# Reading a minibinder interface on a Gordonia NIPSNAP protein

The target is a NIPSNAP domain-containing protein from Gordonia, and the sequence used may be one domain of it. The site spans several strands, nearby helix and loop residues, and the target's N-terminal segment.

Target sequence: MAKASWHRQVDTCRGFEVDAGLAGVIEACWDRGWTTRYSCQGGAMWGTPGPRLAYIMFADRESLTSFIDVVTQRLSRDVLAVDEACEAVVRFEPSLIPEIERVLSHPG

Starting minibinder, 69 residues: QQYNYSGEYILMVVMIMKSAKSKKEAKEKVEEIIEEIENIKPDDPEDKKQKKKQIKIIREMLEEYLKRN

Computed backbone of the complex, before any changes:
Amino acid sequence: MAKASWHRQVDTCRGFEVDAGLAGVIEACWDRGWTTRYSCQGGAMWGTPGPRLAYIMFADRESLTSFIDVVTQRLSRDVLAVDEACEAVVRFEPSLIPEIERVLSHPG
Amino acid sequence: QQYNYSGEYILMVVMIMKSAKSKKEAKEKVEEIIEEIENIKPDDPEDKKQKKKQIKIIREMLEEYLKRN
Repeated sequence: MAKASWHRQVDTCRGFEVDAGLAGVIEACWDRGWTTRYSCQGGAMWGTPGPRLAYIMFADRESLTSFIDVVTQRLSRDVLAVDEACEAVVRFEPSLIPEIERVLSHPG
Repeated sequence: QQYNYSGEYILMVVMIMKSAKSKKEAKEKVEEIIEEIENIKPDDPEDKKQKKKQIKIIREMLEEYLKRN
């Protein structure tokens, strides 16, 4: 039986809950002025509900583009899967979350 | 001002709406996702809250999608 549990939530500085494993990335996005609508830290195992990849759905394409521009200053563009026809979504391996947070937390 | 919500199932719904051949097809597939979530019977109170929250969000997404021309 697959584990049927949602990711643990943490409160953020803006009073909204986010997945604990993605909170640093999401707060860094907000600090840069990028608005997000939905996200998930990913990591669902085979046969369980939820996405395997982490994702962020931005509120607009400008925020998505800025995210890509900043992250790809340090990481290969190939690590980001972008659904350009679909709601400003980026997907990436959950194992990259700490590195993405580190990149986003660097002042320009 | 939109703020982030956790969305384990939300991306599945977005991809359905993107790829569906018709609003009818999208509705049927999204309702299947809602039914799948409804059949999860978690014991933990936090998981019960998240289940209800995600069902509500998905229903709102579907209603807005169906209203668009």

All structures and outcomes here come from computation, with nothing measured by experiment. Each trial mutates the incumbent, the best design so far, and mutations carry forward only when the variant replaces it. Target residues are marked as such; all others belong to the binder.

## Trial 1

Problem: Does Gln50Phe, in helix 3, do anything to binding at all?

Solution: Yes, it greatly weakens predicted binding. Gln50 rests against target Trp6 and Gln9, and with phenylalanine there the binder cannot be placed reliably. A rigid ring may be too bulky for this space.

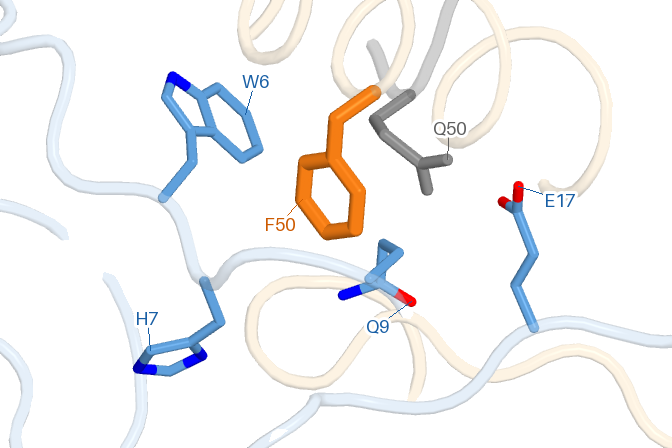
Gln50Phe near target Trp6 and Gln9, with the old side chain gray, the new one orange and target residues blue. Throughout, dashed lines are the polar contacts of just the one model drawn; the discussion ignores those that don't recur across predictions.

## Trial 2

Problem: How would binding shift if the binder took on Tyr5Leu in its N-terminal loop?

Solution: It is predicted to weaken. Tyr5 pairs its backbone with target Arg37 and Ser39 and lies against target Tyr38. Leucine could make the same backbone bonds, yet its placement is uncertain, suggesting that the aromatic ring helps seat the loop.

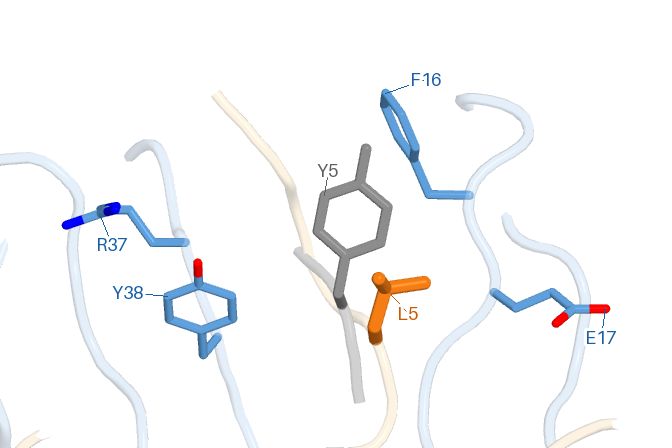
Tyr5Leu beside target Arg37 and Tyr38.

## Trial 3

Problem: Do Ile10Asn, Val14Met and Asp47Ala cost us anything in binding?

Solution: Yes, much predicted binding is lost. In helix 1, Ile10 touches target Tyr38, and Val14 meets target Met57 and Cys86. Asp47, in helix 3, hydrogen-bonds to the backbone of target Trp6 and forms a salt bridge with target Arg8. No dependable complex emerges; buried polarity, crowding or lost bonds could each be responsible.

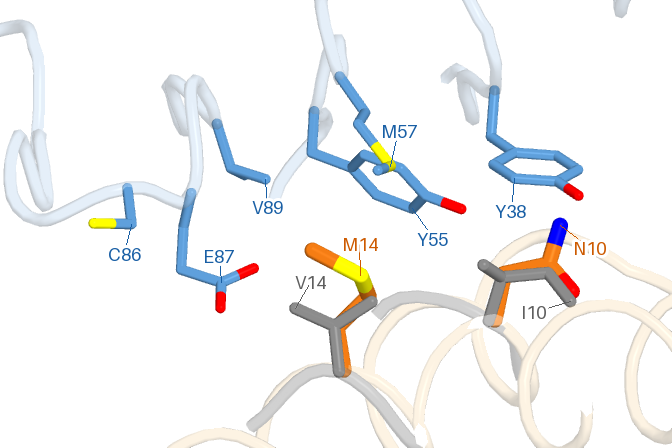
Val14Met and Ile10Asn near target Tyr38, Met57 and Cys86.

## Trial 4

Problem: Is the interaction likely to be reinforced by Leu11Arg, Asp47Ser and Met61His?

Solution: No, it is predicted to be severely undermined. Leu11, in helix 1, sits against target Tyr55 and Val89, a patch that probably suits a charge poorly. Serine gives up Asp47's salt bridge, while Met61 in helix 3 only grazes target Tyr38. The variant's geometry is too doubtful to apportion blame.

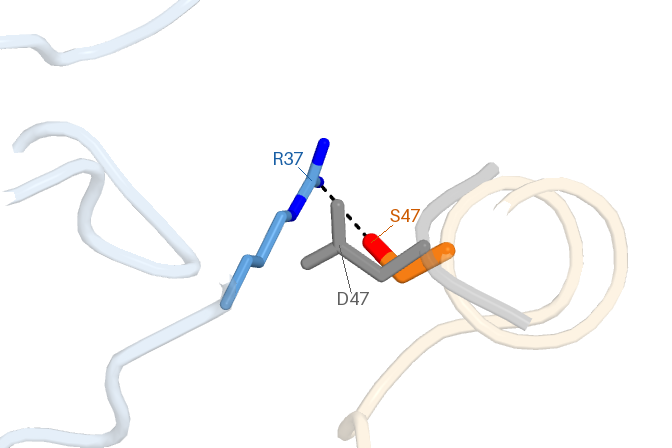
Asp47Ser near target Arg37, with the old binder overlaid on the new pose.

## Trial 5

Problem: Is the variant with Tyr3Glu, Glu8Gln and Gln54Leu stronger than the incumbent, or weaker?

Solution: Weaker, by prediction. Tyr3 contacts target Phe16, loop residue Glu8 hydrogen-bonds to target His7, and Gln54 in helix 3 touches target Trp6. The new contacts are unresolved, though a carboxylate seems a poor partner for a phenyl ring.

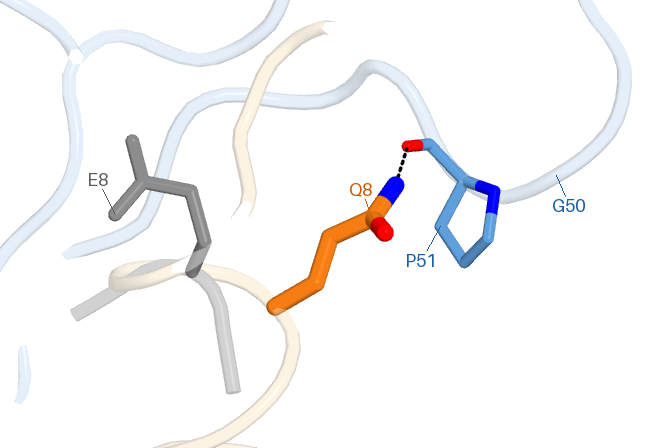
Glu8Gln near target Gly50 and Pro51, with the old binder overlaid on the new pose.

## Trial 6

Problem: Is the variant with Gln2Glu, Tyr3Gln and Asn4Thr a stronger binder?

Solution: No, it is modelled as weaker. Gln2 hydrogen-bonds to target Arg37, Tyr3 covers target Phe16, and Asn4 hydrogen-bonds to target Thr36 and Ser39. The variant finds no convincing fit, perhaps because threonine cannot span asparagine's partners, although its neighbours change too.

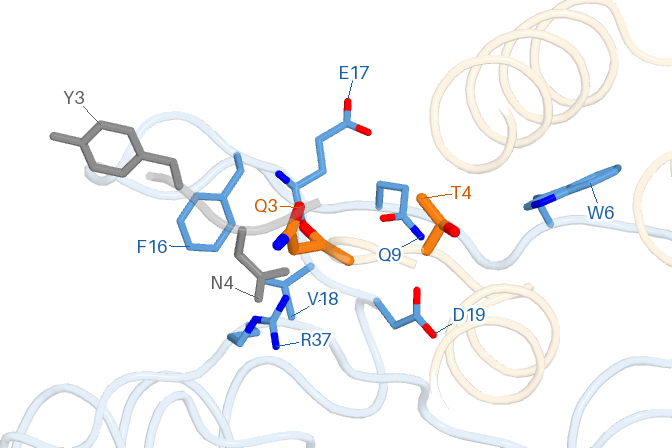
Asn4Thr and Tyr3Gln near target Phe16 and Arg37, with the old binder overlaid on the new pose.

## Trial 7

Problem: Do Asn4Ser, Gln54Gly and Ile57Leu do anything to binding?

Solution: Yes, they weaken computed binding. Serine may fall short of Asn4's partners, glycine removes the side chain beside target Trp6 and may loosen helix 3, and leucine reshapes a contact with target Tyr38. Without a trustworthy complex, these remain possibilities.

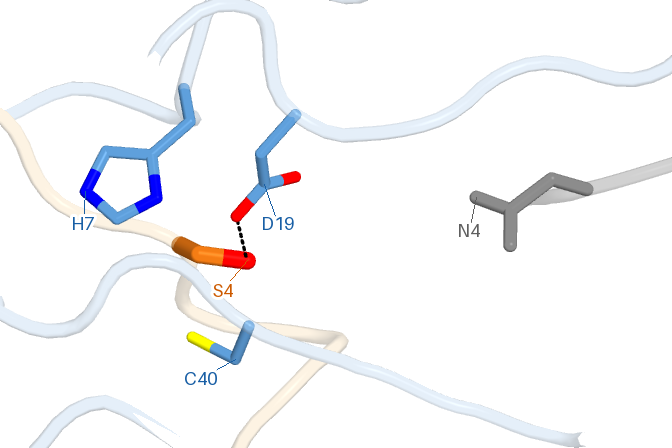
Asn4Ser near target His7 and Asp19, with the old binder overlaid on the new pose.

## Trial 8

Problem: How would binding shift with Glu8Lys, Leu11Val and Asp44Ala?

Solution: It is expected to weaken sharply. Lysine reverses the charge beside target His7, valine shortens the reach toward target Tyr55 and Val89, and alanine removes a loop's salt bridge to target Arg8. Any of these could explain why the docking becomes uncertain.

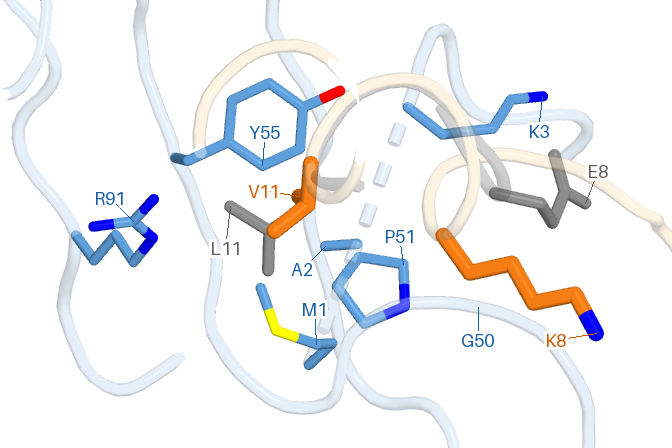
Glu8Lys and Leu11Val near target Pro51 and Tyr55, with the old binder overlaid on the new pose.

## Trial 9

Problem: Is there a cost in binding to Asn4Lys, Leu11Ile and Asp47Phe?

Solution: Yes, a large predicted one. The compact hydrogen-bonding residues at positions 4 and 47 give way to bigger side chains, and the branch point moves beside target Tyr55. Poor fit is plausible, but no clear arrangement emerges to confirm it.

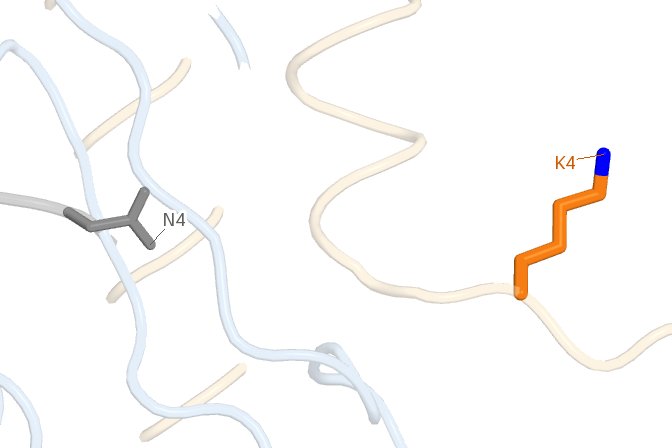
Asn4Lys, with the old binder overlaid on the new pose and no target residue near enough to draw.

## Trial 10

Problem: Is the interaction likely to be reinforced by Tyr3Pro, Asn4His and Lys18Arg?

Solution: Yes, it is predicted to be reinforced, and this variant becomes the incumbent. His4 keeps asparagine's hydrogen bonds and its contact with target Trp30, while also reaching target Phe16, Ile26, Arg37 and Tyr38. Pro3 stays against target Phe16. In helix 1, Arg18 retains target Cys86 but not Ala85, and Val14 loses target Cys86. A ring that can hydrogen-bond plausibly suits this partly aromatic pocket, although histidine is not tested alone.

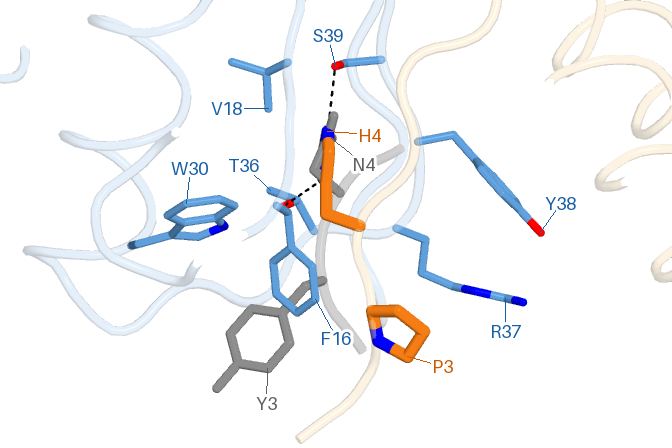
Asn4His and Tyr3Pro among target Phe16, Trp30, Thr36 and Ser39.

## Trial 11

Problem: Which better describes the variant with Lys41Val, Asp47Trp and Met61Trp: stronger than the incumbent, or weaker?

Solution: A weaker predicted binder. Trp47 lies along target Trp6, His7 and Arg8 but lacks aspartate's hydrogen bond and salt bridge. Loop position 41 leaves target Met1 and only brushes target Lys3. Trp61 gains a hydrogen bond to target Tyr38 and touches target Met57, which Val14 loses. The losses apparently outweigh the gains.

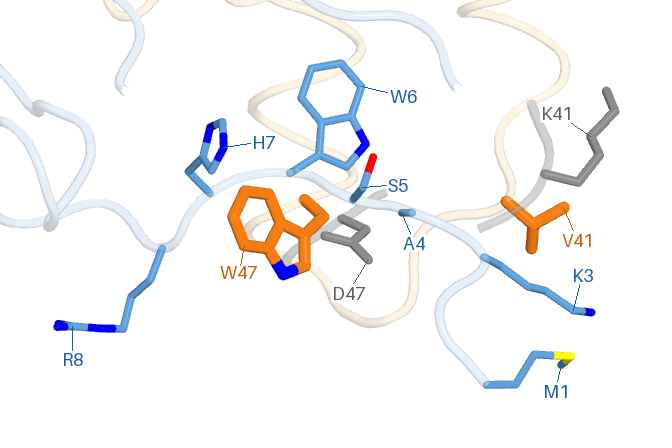
Asp47Trp and Lys41Val near target Lys3, Trp6 and Arg8.

## Trial 12

Problem: Do Ile10Leu, Asp47Ser and Gln50Val make a stronger binder?

Solution: Yes, stronger by prediction, and all three carry forward. Leu10 keeps target Tyr38, Val50 keeps target Trp6 and Gln9, and Ile40 gains target Pro49. Ser47 preserves the hydrogen bond to the backbone of target Trp6 without the salt bridge, so that bridge seems dispensable here. This also shifts suspicion in trial 4 toward the other mutations.

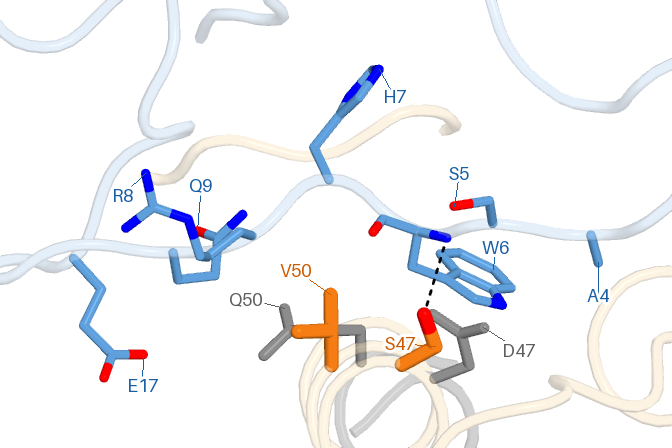
Asp47Ser and Gln50Val around target Trp6, Arg8 and Gln9.

## Trial 13

Problem: Does Tyr9Pro, at the start of helix 1, affect binding at all?

Solution: Yes, modelled binding weakens. Tyrosine contacts target Trp6 and Pro49, whereas proline meets target Trp46. Neighbouring Glu8 also loses target Trp6 and its hydrogen bonds to target His7. Proline probably redirects this stretch, and new contacts with target Met45 and Trp46 do not appear to compensate.

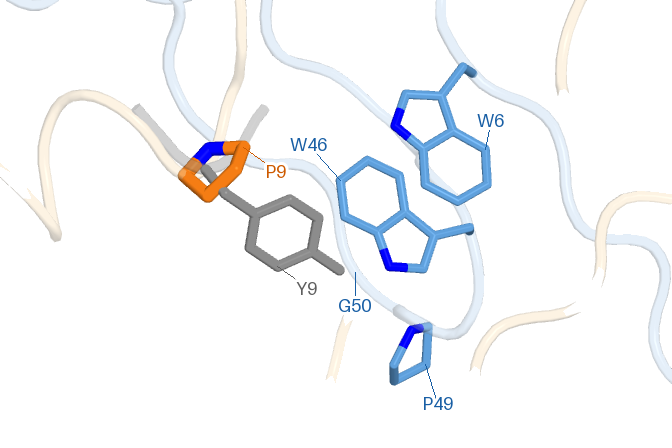
Tyr9Pro among target Trp6, Trp46 and Pro49.

## Trial 14

Problem: How would binding shift if the binder took on His4Ile, Tyr9Met and Arg18Lys?

Solution: It is predicted to fall steeply. Isoleucine cannot make His4's side-chain hydrogen bonds, and methionine removes the ring beside target Trp6 and Pro49. Arg18 now forms a salt bridge with target Glu87, which lysine could in principle keep. The first two changes look likelier culprits, though the variant's placement is unreliable.

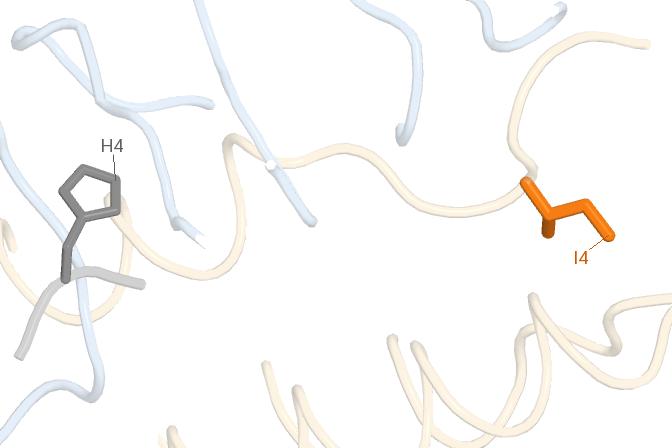
His4Ile, with the old binder overlaid on the new pose and no target residue near enough to draw.

## Trial 15

Problem: Do Tyr5His, Ser6Lys and Val50Phe cost us any binding?

Solution: Yes, the computed loss is large. Histidine alters the ring against target Tyr38, and lysine replaces a small serine bonded to target Ser39 and the backbone of target Asp19. No credible complex results. Phenylalanine at position 50 again accompanies a steep drop, consistent with limited room there.

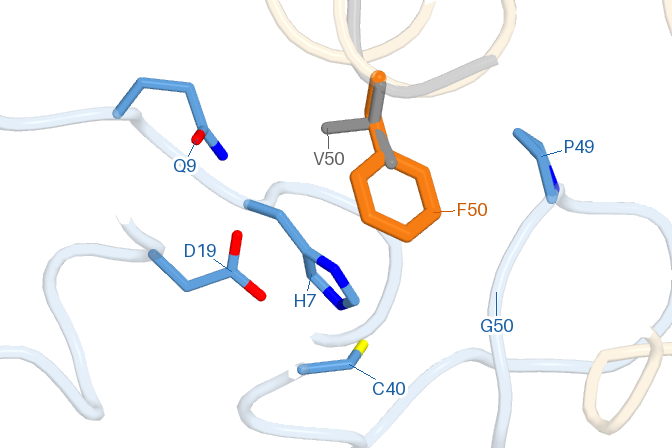
Val50Phe near target His7 and Gln9, with the old binder overlaid on the new pose.

## Trial 16

Problem: Are Tyr5Ser, Glu8Leu and Asp43Trp likely to reinforce the interaction?

Solution: No, they are expected to undermine it badly. They remove the ring against target Tyr38 and the carboxylate bonded to target His7, and add bulk to the loop beside target Lys3. With the geometry unsettled, their contributions cannot be separated.

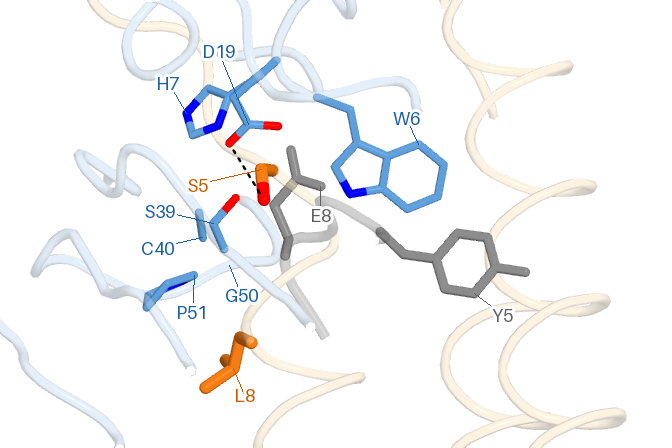
Glu8Leu and Tyr5Ser near target Trp6, His7 and Ser39.

## Trial 17

Problem: Which better describes the Lys41Glu variant: stronger than the incumbent, or weaker?

Solution: A stronger predicted binder, and the new incumbent. Lys41 scarcely reaches target Ala4, whereas Glu41 pairs its backbone with target Ala2 and Ala4, and both it and Ile40 contact target Lys3. The new bonds involve only backbone, so the charge reversal probably acts indirectly, letting the target's positively charged N-terminal segment lie alongside the loop.

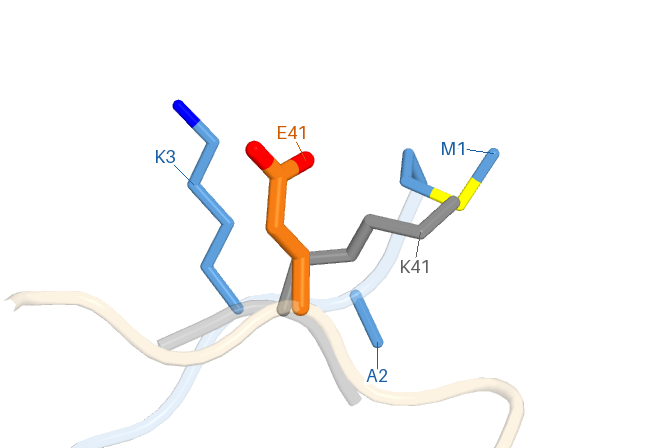
Lys41Glu beside target Met1, Ala2 and Lys3.

## Trial 18

Problem: Is the variant with Gln2Leu, Glu8Pro and Glu35Lys a stronger binder?

Solution: No, it is predicted to be weaker. Leu2 still touches target Arg37, and position 35 in helix 2 has no lasting target contact either way. Pro8 keeps target Trp6 and Gly50 but loses target Pro49 and the hydrogen bonds to target His7. That loss is the likeliest cause, despite a new backbone bond from Pro3 to target Arg37.

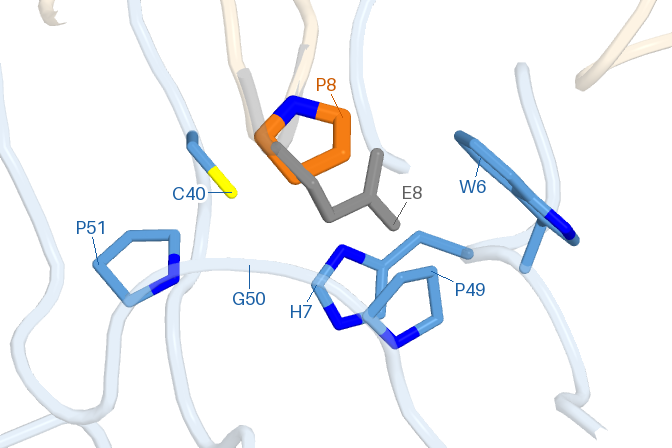
Glu8Pro near target Trp6, His7 and Gly50.

## What this target wants

The best design comes from trial 17 and is predicted to bind far better than the start. It carries Tyr3Pro, Asn4His, Ile10Leu, Lys18Arg, Lys41Glu, Asp47Ser and Gln50Val.

Final sequence: QQPHYSGEYLLMVVMIMRSAKSKKEAKEKVEEIIEEIENIEPDDPESKKVKKKQIKIIREMLEEYLKRN

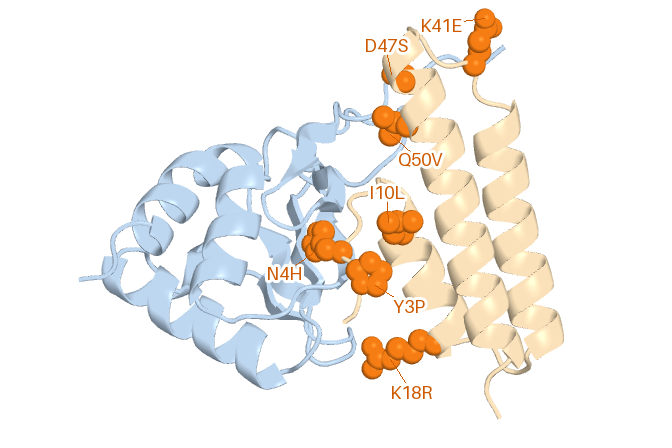
The final complex, with the target pale blue, the binder pale orange and side chains that differ from the start as orange spheres.

The predictions favor an N-terminal loop that pairs with the target's strand at Arg37 and Ser39 through the backbones of binder residues 5 and 7. Around that pairing, they favor a hydrogen-bonding ring at position 4, tyrosine at 5, a small polar residue at 6, and glutamate at 8 for target His7. Helix 1 fares best with tyrosine at 9 and aliphatic residues at 10, 11 and 14, the latter covering target Tyr38, Tyr55, Met57 and Val89.

Along the target's N-terminal segment, they favor glutamate at 41, a small hydrogen-bonding residue at 47 and a compact one at 50, beside target Trp6.

The clearest things to avoid are phenylalanine at 50, leucine at 5 and proline at 9, each tested alone. Charge at 11, large rings at 47 and replacement of Glu8 also look unfavorable, but that evidence comes from combined mutations, as does the support for every retained change except Lys41Glu.